The target is a YbaB/EbfC family DNA-binding protein from Kribbella.

Target sequence: MIEDLTKLAEELGAAQRTAAGTVGHAESDDGLIRAAVDGQGVLIELVLDPRIYRTPDSTALAEAIRATVTRAAEDAALKAFAVMRKLLPDAEQDEPLMEPVLAELRKRTGGTESWAR

Starting antibody Fv, with each chain numbered sequentially: VH: QVQLVQSGAEVKKPGSSVKVSCKASGGSFSNYIFSWVRQAPGQGLEWMGGILAINGNTNYAQKFQGRVTITADESTSTAYMELSSLRSEDTAVYYCARDPLYDIGPSSPSEEEFEIWGQGTTVTVSS VL: QSALTQPASVSASPGQSITISCTGTSSDLGKGYYVSWYQQHPGKAPKLLIFDNNRRPSGVSHRFSGSKSGNTASLTISGLQAEDEADYYCASELIGPRWVFGTGTKVTVL

This is the structural model for those sequences.
């Protein structure tokens, strides 16, 4: 029984470390902006297609970049959550997964501060 | 460079079992999910089950529950699928596929970042 | 678990674009699910074209693009070429190991 709790604690720690390493990805609707964000919220890649210079609206470009980075962060959170669930023992996994993850993402973005703000 | 190499074709009688191997070369074995997918002649792809190499957790399609056993051996970098109580309807090509447990980054492309497939193993069940 | 629905066949002339749909429900394709697309030539193993809804592995032509909206994913092949004649499958997952495959689409280049 104590050995079972120690093993569970070790599995949770390993799952958390693995989930923190996952990467989320997003692309703008026109495909000109790609972003990658890790499970800790760090932007690790930003790729801008040269065609972004065709429209010299820096405010619109900045907003498009920020939106893409935000969606990459949401993707990272979803992947981290899914990895956590799959590494833990003996869970019925598929049907309820969407709702808890969406609720958690809404909490993160529904607070007074977020990456996009 | 990274490959999944499956064991050779098999001909089996109804009621017997078959065990197909899938050896991964290159990359770390434990950071991947190994899945088994079959394709009957003229039919589509059908997922049978999968295993997380890191901890041995398995998940099976309900259709195969009780007949399929998926295992992984880290020391040989090999995943296995065993299907028992074979029927003629089990005649198919059996594929293994390897997918990263988690997304490891968008930097330079690497086979470790992408799902890859074995060449397939034909299993024929006939009397 | 029902397969994802794809059209049985699609055909077009070289140089044209086609779109293959992949439709499921909120419990097998929707928010929280990741869609992949595969090309399979006769006698060959499936080849990954698209993963994570819209990402391409290195070495896959930019003529292939993926998208997802609601419970429907789409694969678009632009600038259709003779070698694109193959079977195409979608699949969905919540980051493995459970997959749900589509019914498959035969693409014919006229």
């Amino acid at each position: 029984m104590i050995e079972d709790l120690t093993k569970l604690a070790e599995e949770l720690g390993a799952a958390q470390r693995t989930a923190a390493g996952t990467v989320g990805h997003a692309e703008s609707d026109d495909g000109l902006i790609r972003a990658a964000v890790d499970g800790q919220g760090v932007l690790i890649e930003l790729v801008l297609d040269p065609r972004i210079y065709r429209t010299p609206d820096s405010t619109a470009l900045a907003e498009a970049i920020r939106a893409t980075v935000t969606r990459a962060a949401e993707d990272a959170a979803l992947k981290a959550f899914a990895v956590m669930r799959k590494l833990l023992p003996d869970a019925e996994q598929d049907e309820p997964l969407m709702e808890p993850v969406l609720a958690e993402l809404r909490k993160r973005t529904g607070g007074t501060e977020s990456w996009a703000r | 460079q990274v490959q999944l190499v499956q064991s050779g074709a098999e001909v089996k009688k109804p009621g017997s079992s078959v065990k197909v191997s899938c050896k991964a070369s290159g990359g770390s074995f434990s950071n991947y999910i190994f899945s088994w997918v079959r394709q009957a002649p003229g039919q589509g792809l059908e997922w049978m089950g999968g295993i997380l190499a890191i901890n041995g957790n398995t998940n099976y399609a309900q259709k195969f529950q009780g007949r399929v056993t998926i295992t992984a051996d880290e020391s040989t970098s090999t995943a296995y699928m065993e299907l028992s109580s074979l029927r003629s309807e089990d005649t198919a090509v059996y594929y293994c596929a390897r997918d990263p447990l988690y997304d490891i980054g968008p930097s330079s492309p690497s086979e470790e970042e992408f799902e890859i497939w074995g060449q397939g193993t034909t299993v024929t069940v006939s009397s | 678990q029902s397969a994802l629905t794809q059209p049985a066949s699609v055909s077009a002339s070289p140089g044209q674009s086609i779109t293959i749909s992949c439709t499921g429900t909120s419990s097998d394709l929707g928010k929280g699910y990741y869609v992949s697309w595969y090309q399979q030539h006769p006698g060959k193993a499936p080849k990954l074209l698209i993963f994570d809804n819209n990402r391409r592995p290195s070495g896959v032509s930019h003529r292939f693009s993926g998208s997802k909206s609601g419970n429907t994913a789409s694969l678009t092949i632009s600038g259709l070429q003779a070698e694109d004649e193959a079977d195409y499958y979608c699949a969905s997952e919540l980051i493995g190991p459970r997959w749900v495959f589509g019914t498959g689409t035969k693409v014919t280049v006229l």

Nothing here is measured in a lab: every structure and outcome is a computed prediction.

The first variant is VL p.Leu94Val/p.Ile95Asp/p.Gly96Tyr/p.Pro97Gly, in CDR-L3. VL Ile95 rests on the target's helical Lys79 and Ala82 and makes a backbone hydrogen bond with Lys86. VL Gly96 and Pro97 graze Lys86, while VL Leu94 has no steady contact. The predicted consequence for complex formation is a large gain, and this variant becomes the parent. The pose shifts, VL Asp95 loses contact, and VL Tyr96 lies against target Phe81, Ala82, Arg85 and Lys86. A broad ring covering this helix face probably helps, though the four mutations are not separated.

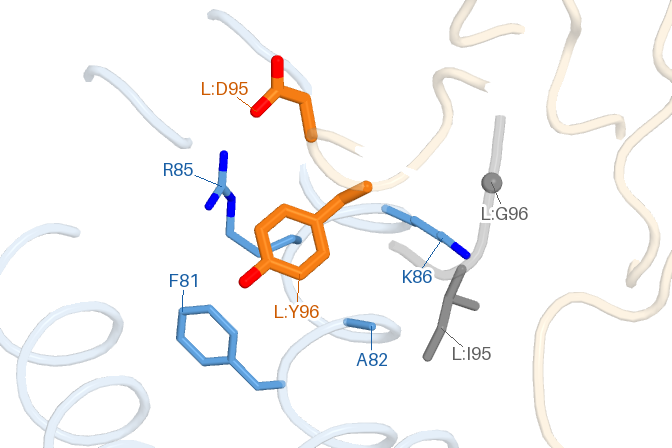
VL p.Gly96Tyr/p.Ile95Asp near target Phe81, Ala82, Arg85 and Lys86, the old binder laid onto the new pose, with old side chains gray, new ones orange and target residues blue. Only one of the repeated predictions is pictured each time, with dashes for its possible hydrogen bonds; a bond that most other predictions lack is treated as absent in the text.

Next is VL p.Tyr34Arg/p.Asp52Thr/p.Arg55Ala/p.Tyr96Asn. VL Tyr34 hydrogen-bonds to target Asp75 and leans on Lys79, which pairs with VL Asp52. VL Arg55 hydrogen-bonds to target His25, and VL Tyr96 covers the helix. Of the two designs, the parent is the far better predicted binder. The variant has no reliable pose, plausibly because it gives up both rings and a salt bridge.

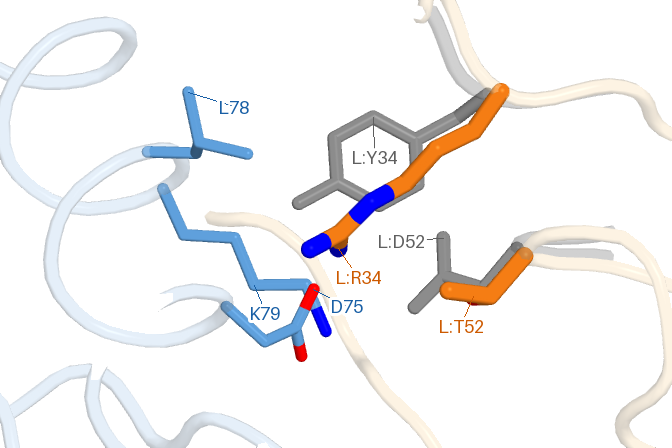
VL p.Tyr34Arg/p.Asp52Thr on the parent's pose, with target Asp75, Leu78 and Lys79.

VH p.Asp103Leu/p.Pro106Asp alters CDR-H3. VH Asp103 forms a salt bridge with target Lys79, hydrogen-bonds to Thr22 and His25, and touches Val23; VH Pro106 only brushes His25. With these mutations, the modelled complex appears less stable than the parent's. VH Leu103 holds only a backbone hydrogen bond to target Val23, and VH Asp106 makes little contact. The lost charge pairing is a likely cost.

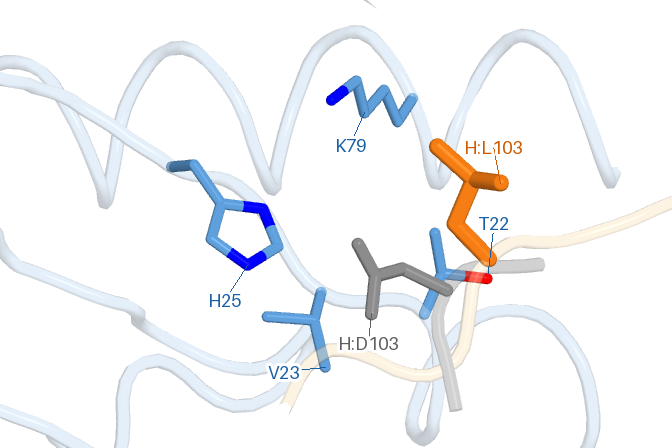
VH p.Asp103Leu with target Thr22, Val23, His25 and Lys79.

VH p.Tyr102Phe comes with VL p.Tyr34Ser/p.Arg55Tyr/p.Tyr96Lys. VH Tyr102 sits on target Thr18, while the VL residues engage Asp75, His25 and the helix around Arg85, respectively. Against the parent, predicted affinity falls sharply. No dependable pose emerges. Both VL rings are gone again, and VL Lys96 would bring positive charge toward target Arg85 and Lys86.

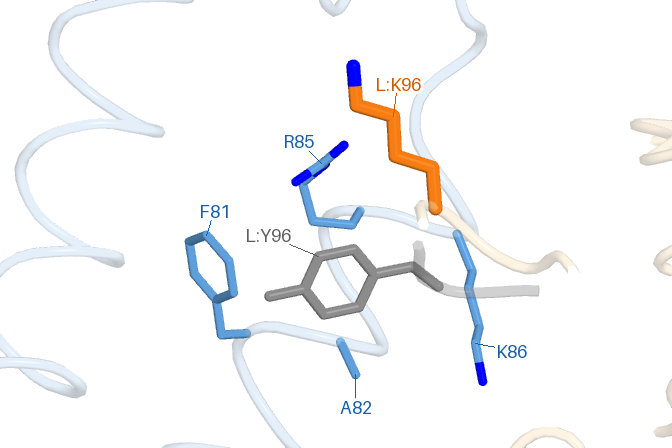
VL p.Tyr96Lys on the parent's pose, with target Phe81, Ala82, Arg85 and Lys86.

VH p.Tyr102Gln/p.Ser107Tyr replaces the ring on target Thr18 and a serine that hydrogen-bonds to Arg34. Here the mutations raise predicted binding, and this variant becomes the parent. VH Gln102 hydrogen-bonds to target Thr22 and the Thr18 backbone, while VH Tyr107 lies across the strand residues His25, Glu27 and Arg34. VL Tyr96 now also reaches target Ala116 and Arg117. The amide's polar contacts and the ring's coverage seem to outweigh lost hydrogen bonds to target His25, although neither mutation is tested alone.

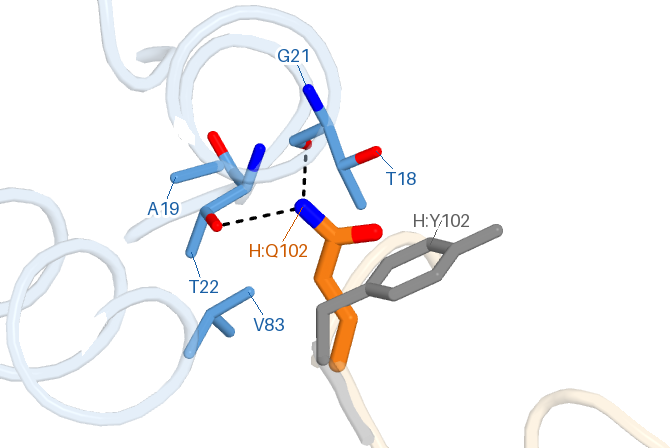
VH p.Tyr102Gln with target Thr18, Ala19, Gly21, Thr22 and Val83.

VH p.Asp103Thr with VL p.Glu93Trp changes the acids that pair with target Lys79 and Lys86, respectively. The computed effect on complex formation is a large loss. The variant cannot be placed with confidence, which suggests that these lysines need negative partners.

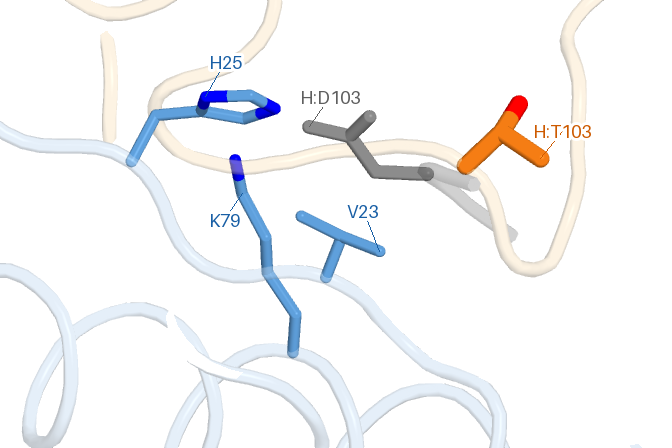
VH p.Asp103Thr on the parent's pose, with target Val23, His25 and Lys79.

VH p.Tyr107Gln is combined with VL p.Tyr33His/p.Arg55Thr/p.Tyr96Thr. VH Tyr107 and VL Arg55 both lie on target His25, VL Tyr96 spans the helix and the C-terminal tail, and VL Tyr33 has no steady contact. The parent is predicted to be the better binder. In a shifted pose, VH Gln107 and VL Thr55 lose contact. VL Thr96 hydrogen-bonds to target Arg85 and touches Lys86 but misses Phe81 and the tail, so reduced coverage probably contributes.

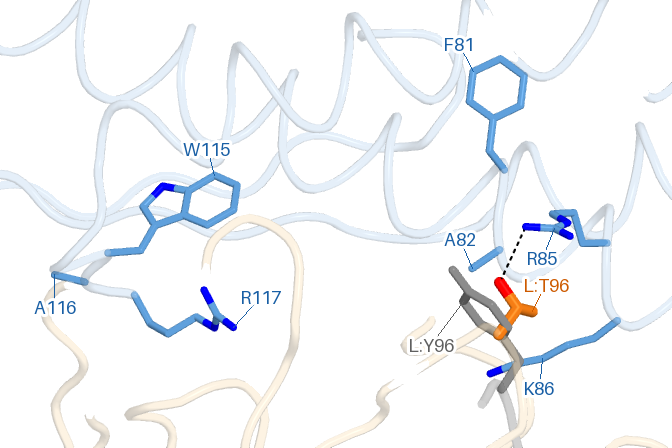
VL p.Tyr96Thr with target Phe81, Ala82, Arg85, Lys86, Trp115, Ala116 and Arg117.

VL p.Asp95Glu/p.Gly97Lys flanks VL Tyr96. The aspartate has no steady contact, and the glycine just grazes target Lys86. The resulting complex is predicted to be less stable than the parent's. Neither new side chain engages the target, but VL Glu93 loses its salt bridge to Lys86 and VL Tyr96 leaves Phe81. Despite new hydrogen bonds elsewhere, the loop may fit less well without its flexible glycine.

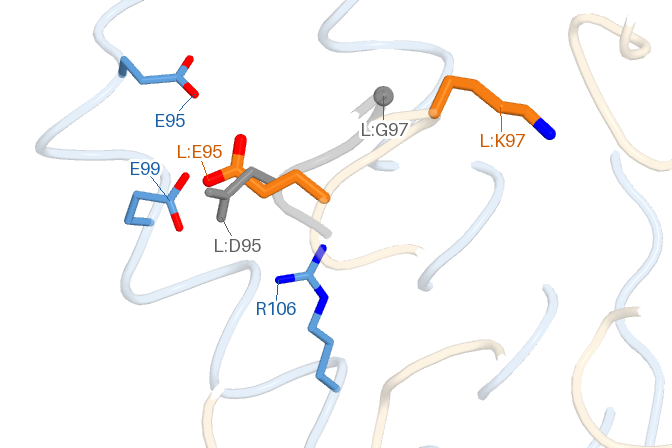
VL p.Asp95Glu/p.Gly97Lys with target Glu95, Glu99 and Arg106, the old binder laid onto the new pose.

VH p.Ile104Val accompanies VL p.Asp52Tyr/p.Arg55Glu/p.Asp95Glu. VH Ile104 skims target Gly21 and Val23, VL Asp52 pairs with Lys79, VL Arg55 rests on His25, and VL Asp95 has no steady partner. Relative to the parent, expected affinity is much lower. No credible pose is found. Losing the salt bridge may matter, and reversing the VL Arg55 charge near target Lys79 does not rescue the combination.

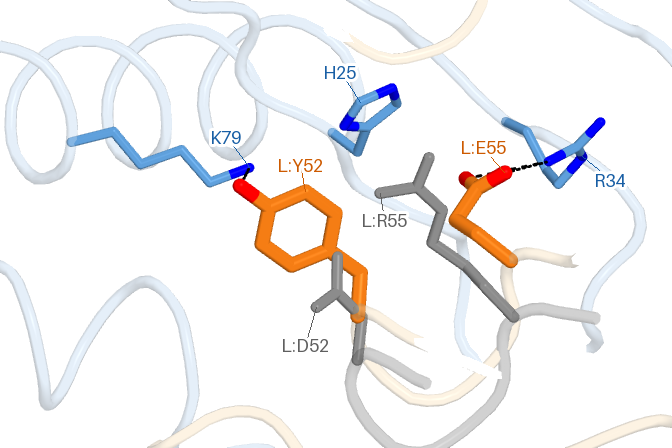
VL p.Arg55Glu/p.Asp52Tyr with target His25, Arg34 and Lys79.

VH p.Leu52Ile/p.Asp103Thr/p.Gly105Tyr comes with VL p.Tyr96Phe. VH Leu52 touches target Lys86, VH Asp103 pairs with Lys79, and the VH Gly105 backbone bonds to His25. VL Tyr96, besides covering the helix, hydrogen-bonds to the target Ala116 backbone. Here the mutations lower predicted binding. The pose moves, and although VH Ile52 still meets target Lys86, the Lys79 pairing with VH position 103 and the His25 bond disappear. VL Phe96 stays on the helix but leaves the tail, perhaps for want of a hydroxyl.

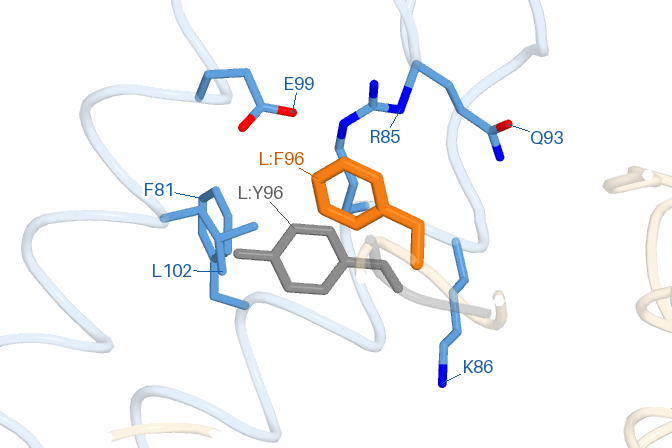
VL p.Tyr96Phe with target Phe81, Arg85, Lys86, Gln93, Glu99 and Leu102, the old binder laid onto the new pose.

VH p.Asp103Tyr joins VL p.Lys31Asn/p.Glu93Trp/p.Tyr96Met. These replace acids paired with target Lys79 and Lys86, the ring on the helix, and a lysine that brushes target Ser114. For complex formation, the prediction is a large loss. The pose is unresolved, as with the earlier removal of the same two acids.

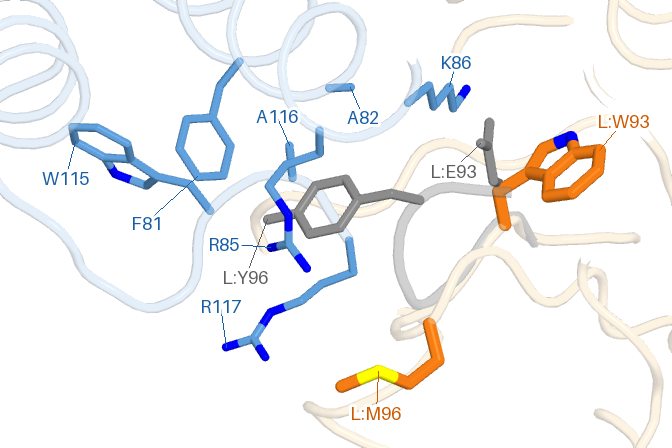
VL p.Tyr96Met/p.Glu93Trp on the parent's pose, with target Phe81, Ala82, Arg85, Lys86 and Trp115 to Arg117.

Next is VH p.Ile33Pro/p.Gly105Leu with VL p.Tyr33Lys/p.Tyr34Leu. VH Ile33 touches target Lys86, VH Gly105 bonds to His25, VL Tyr34 bonds to Asp75, and VL Tyr33 lacks a steady contact. The parent is by far the stronger predicted binder. With no trustworthy pose the cause is uncertain, but leucine cannot replace the tyrosine's hydrogen bond, and proline may distort CDR-H1.

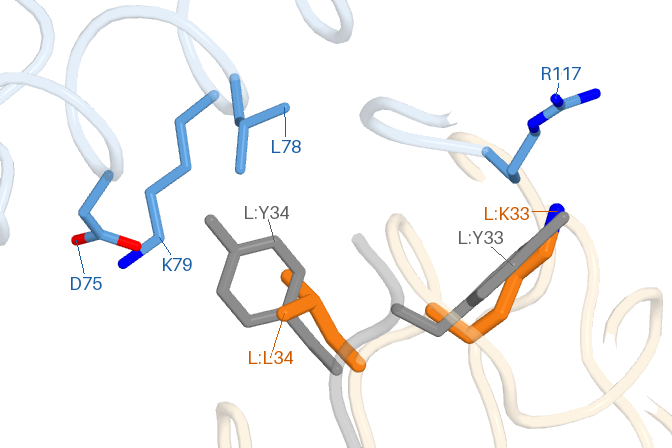
VL p.Tyr34Leu/p.Tyr33Lys on the parent's pose, with target Asp75, Leu78, Lys79 and Arg117.

VH p.Tyr107Ile with VL p.Glu93Ile exchanges the ring on target His25, Glu27 and Arg34 and the acid paired with Lys86. The computed complex appears much less stable than the parent's. In a shifted pose, VH Ile107 touches target His25, Arg34, Ala35, Glu45 and Val47, so it is not short of contacts. VL Ile93 has none that persist, and VH Asn55 loses its bond to the target Leu87 backbone, pointing to a weaker hold around Lys86.

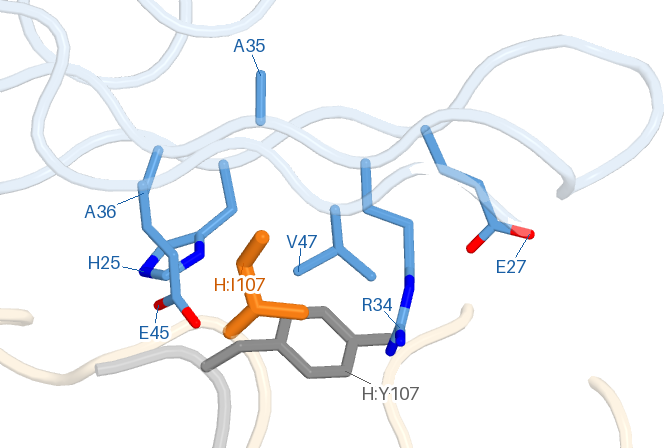
VH p.Tyr107Ile with target His25, Glu27, Arg34, Ala35, Ala36, Glu45 and Val47.

VH p.Tyr107Pro with VL p.Tyr96Gln replaces the rings on the target's strands and helix. With the parent as baseline, predicted affinity drops. The pose shifts, VH Pro107 loses contact, VL Gln96 touches only target Arg85, and VH Asp103 parts from Lys79. The rings may help position that salt bridge as well as cover surface.

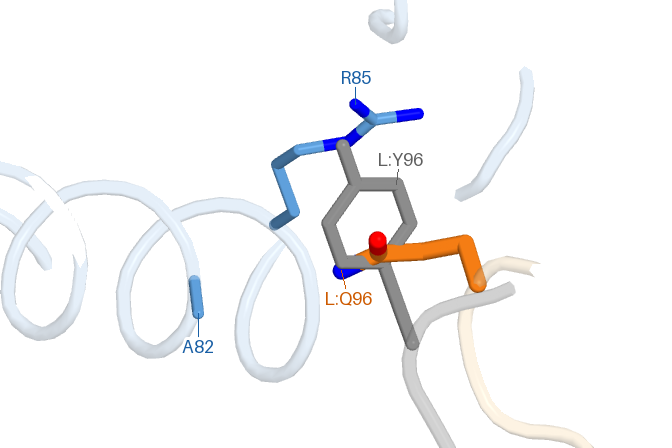
VL p.Tyr96Gln with target Ala82 and Arg85, the old binder laid onto the new pose.

VH p.Leu101Gln with VL p.Tyr96Leu changes a leucine nestled against target Val83, Lys86 and Leu87, and the tyrosine on the same helix. Here predicted binding falls steeply. No convincing pose remains; a polar amide probably suits that nonpolar patch poorly, and leucine lacks the tyrosine's reach.

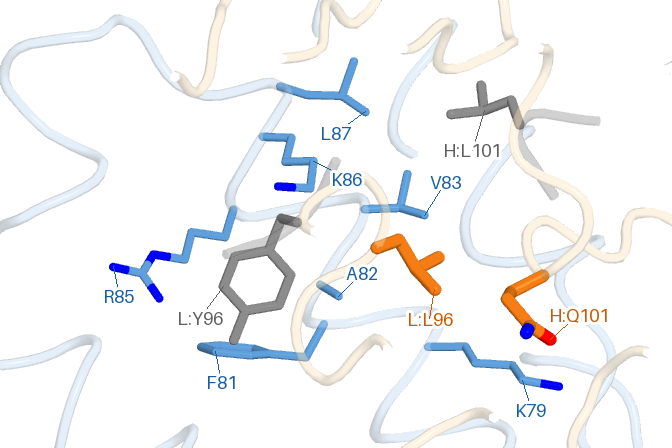
VL p.Tyr96Leu and VH p.Leu101Gln with target Lys79, Phe81, Ala82, Val83, Arg85, Lys86 and Leu87.

The best design carries VH p.Tyr102Gln/p.Ser107Tyr and VL p.Leu94Val/p.Ile95Asp/p.Gly96Tyr/p.Pro97Gly. It has a confidently modelled interface and is predicted to bind far better than the start.

Its sequence: VH: QVQLVQSGAEVKKPGSSVKVSCKASGGSFSNYIFSWVRQAPGQGLEWMGGILAINGNTNYAQKFQGRVTITADESTSTAYMELSSLRSEDTAVYYCARDPLQDIGPYSPSEEEFEIWGQGTTVTVSS VL: QSALTQPASVSASPGQSITISCTGTSSDLGKGYYVSWYQQHPGKAPKLLIFDNNRRPSGVSHRFSGSKSGNTASLTISGLQAEDEADYYCASEVDYGRWVFGTGTKVTVL

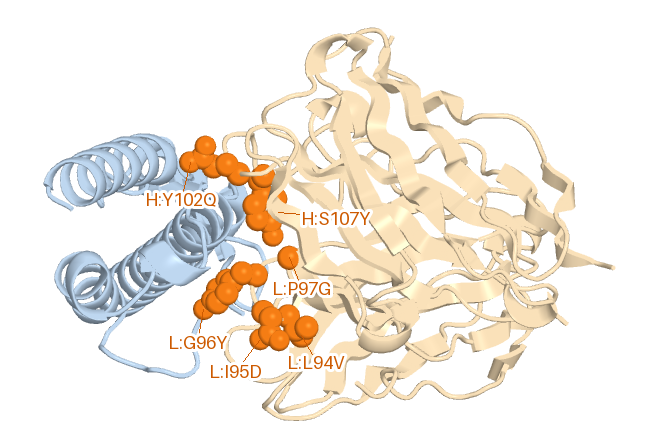
The whole final complex, target pale blue and binder pale orange, with side chains that differ from the start as orange spheres.

The predictions favor a binder centered on the target helix from Asp75 to Leu87. They favor acids at VH 103 and VL 52 for target Lys79 and at VL 93 for Lys86, tyrosines at VL 34 for Asp75 and VL 96 for the Phe81 face and tail, and a nonpolar VH Leu101 against Val83 and Leu87. Beside the helix, they favor VH Gln102 bonding to target Thr18 and Thr22, and VH Tyr107 covering the strands. They disfavor neutralizing those acids, replacing those tyrosines, or adding bulk at VH Gly105 and VL Gly97. Because every variant combines mutations, each single-position preference remains an inference.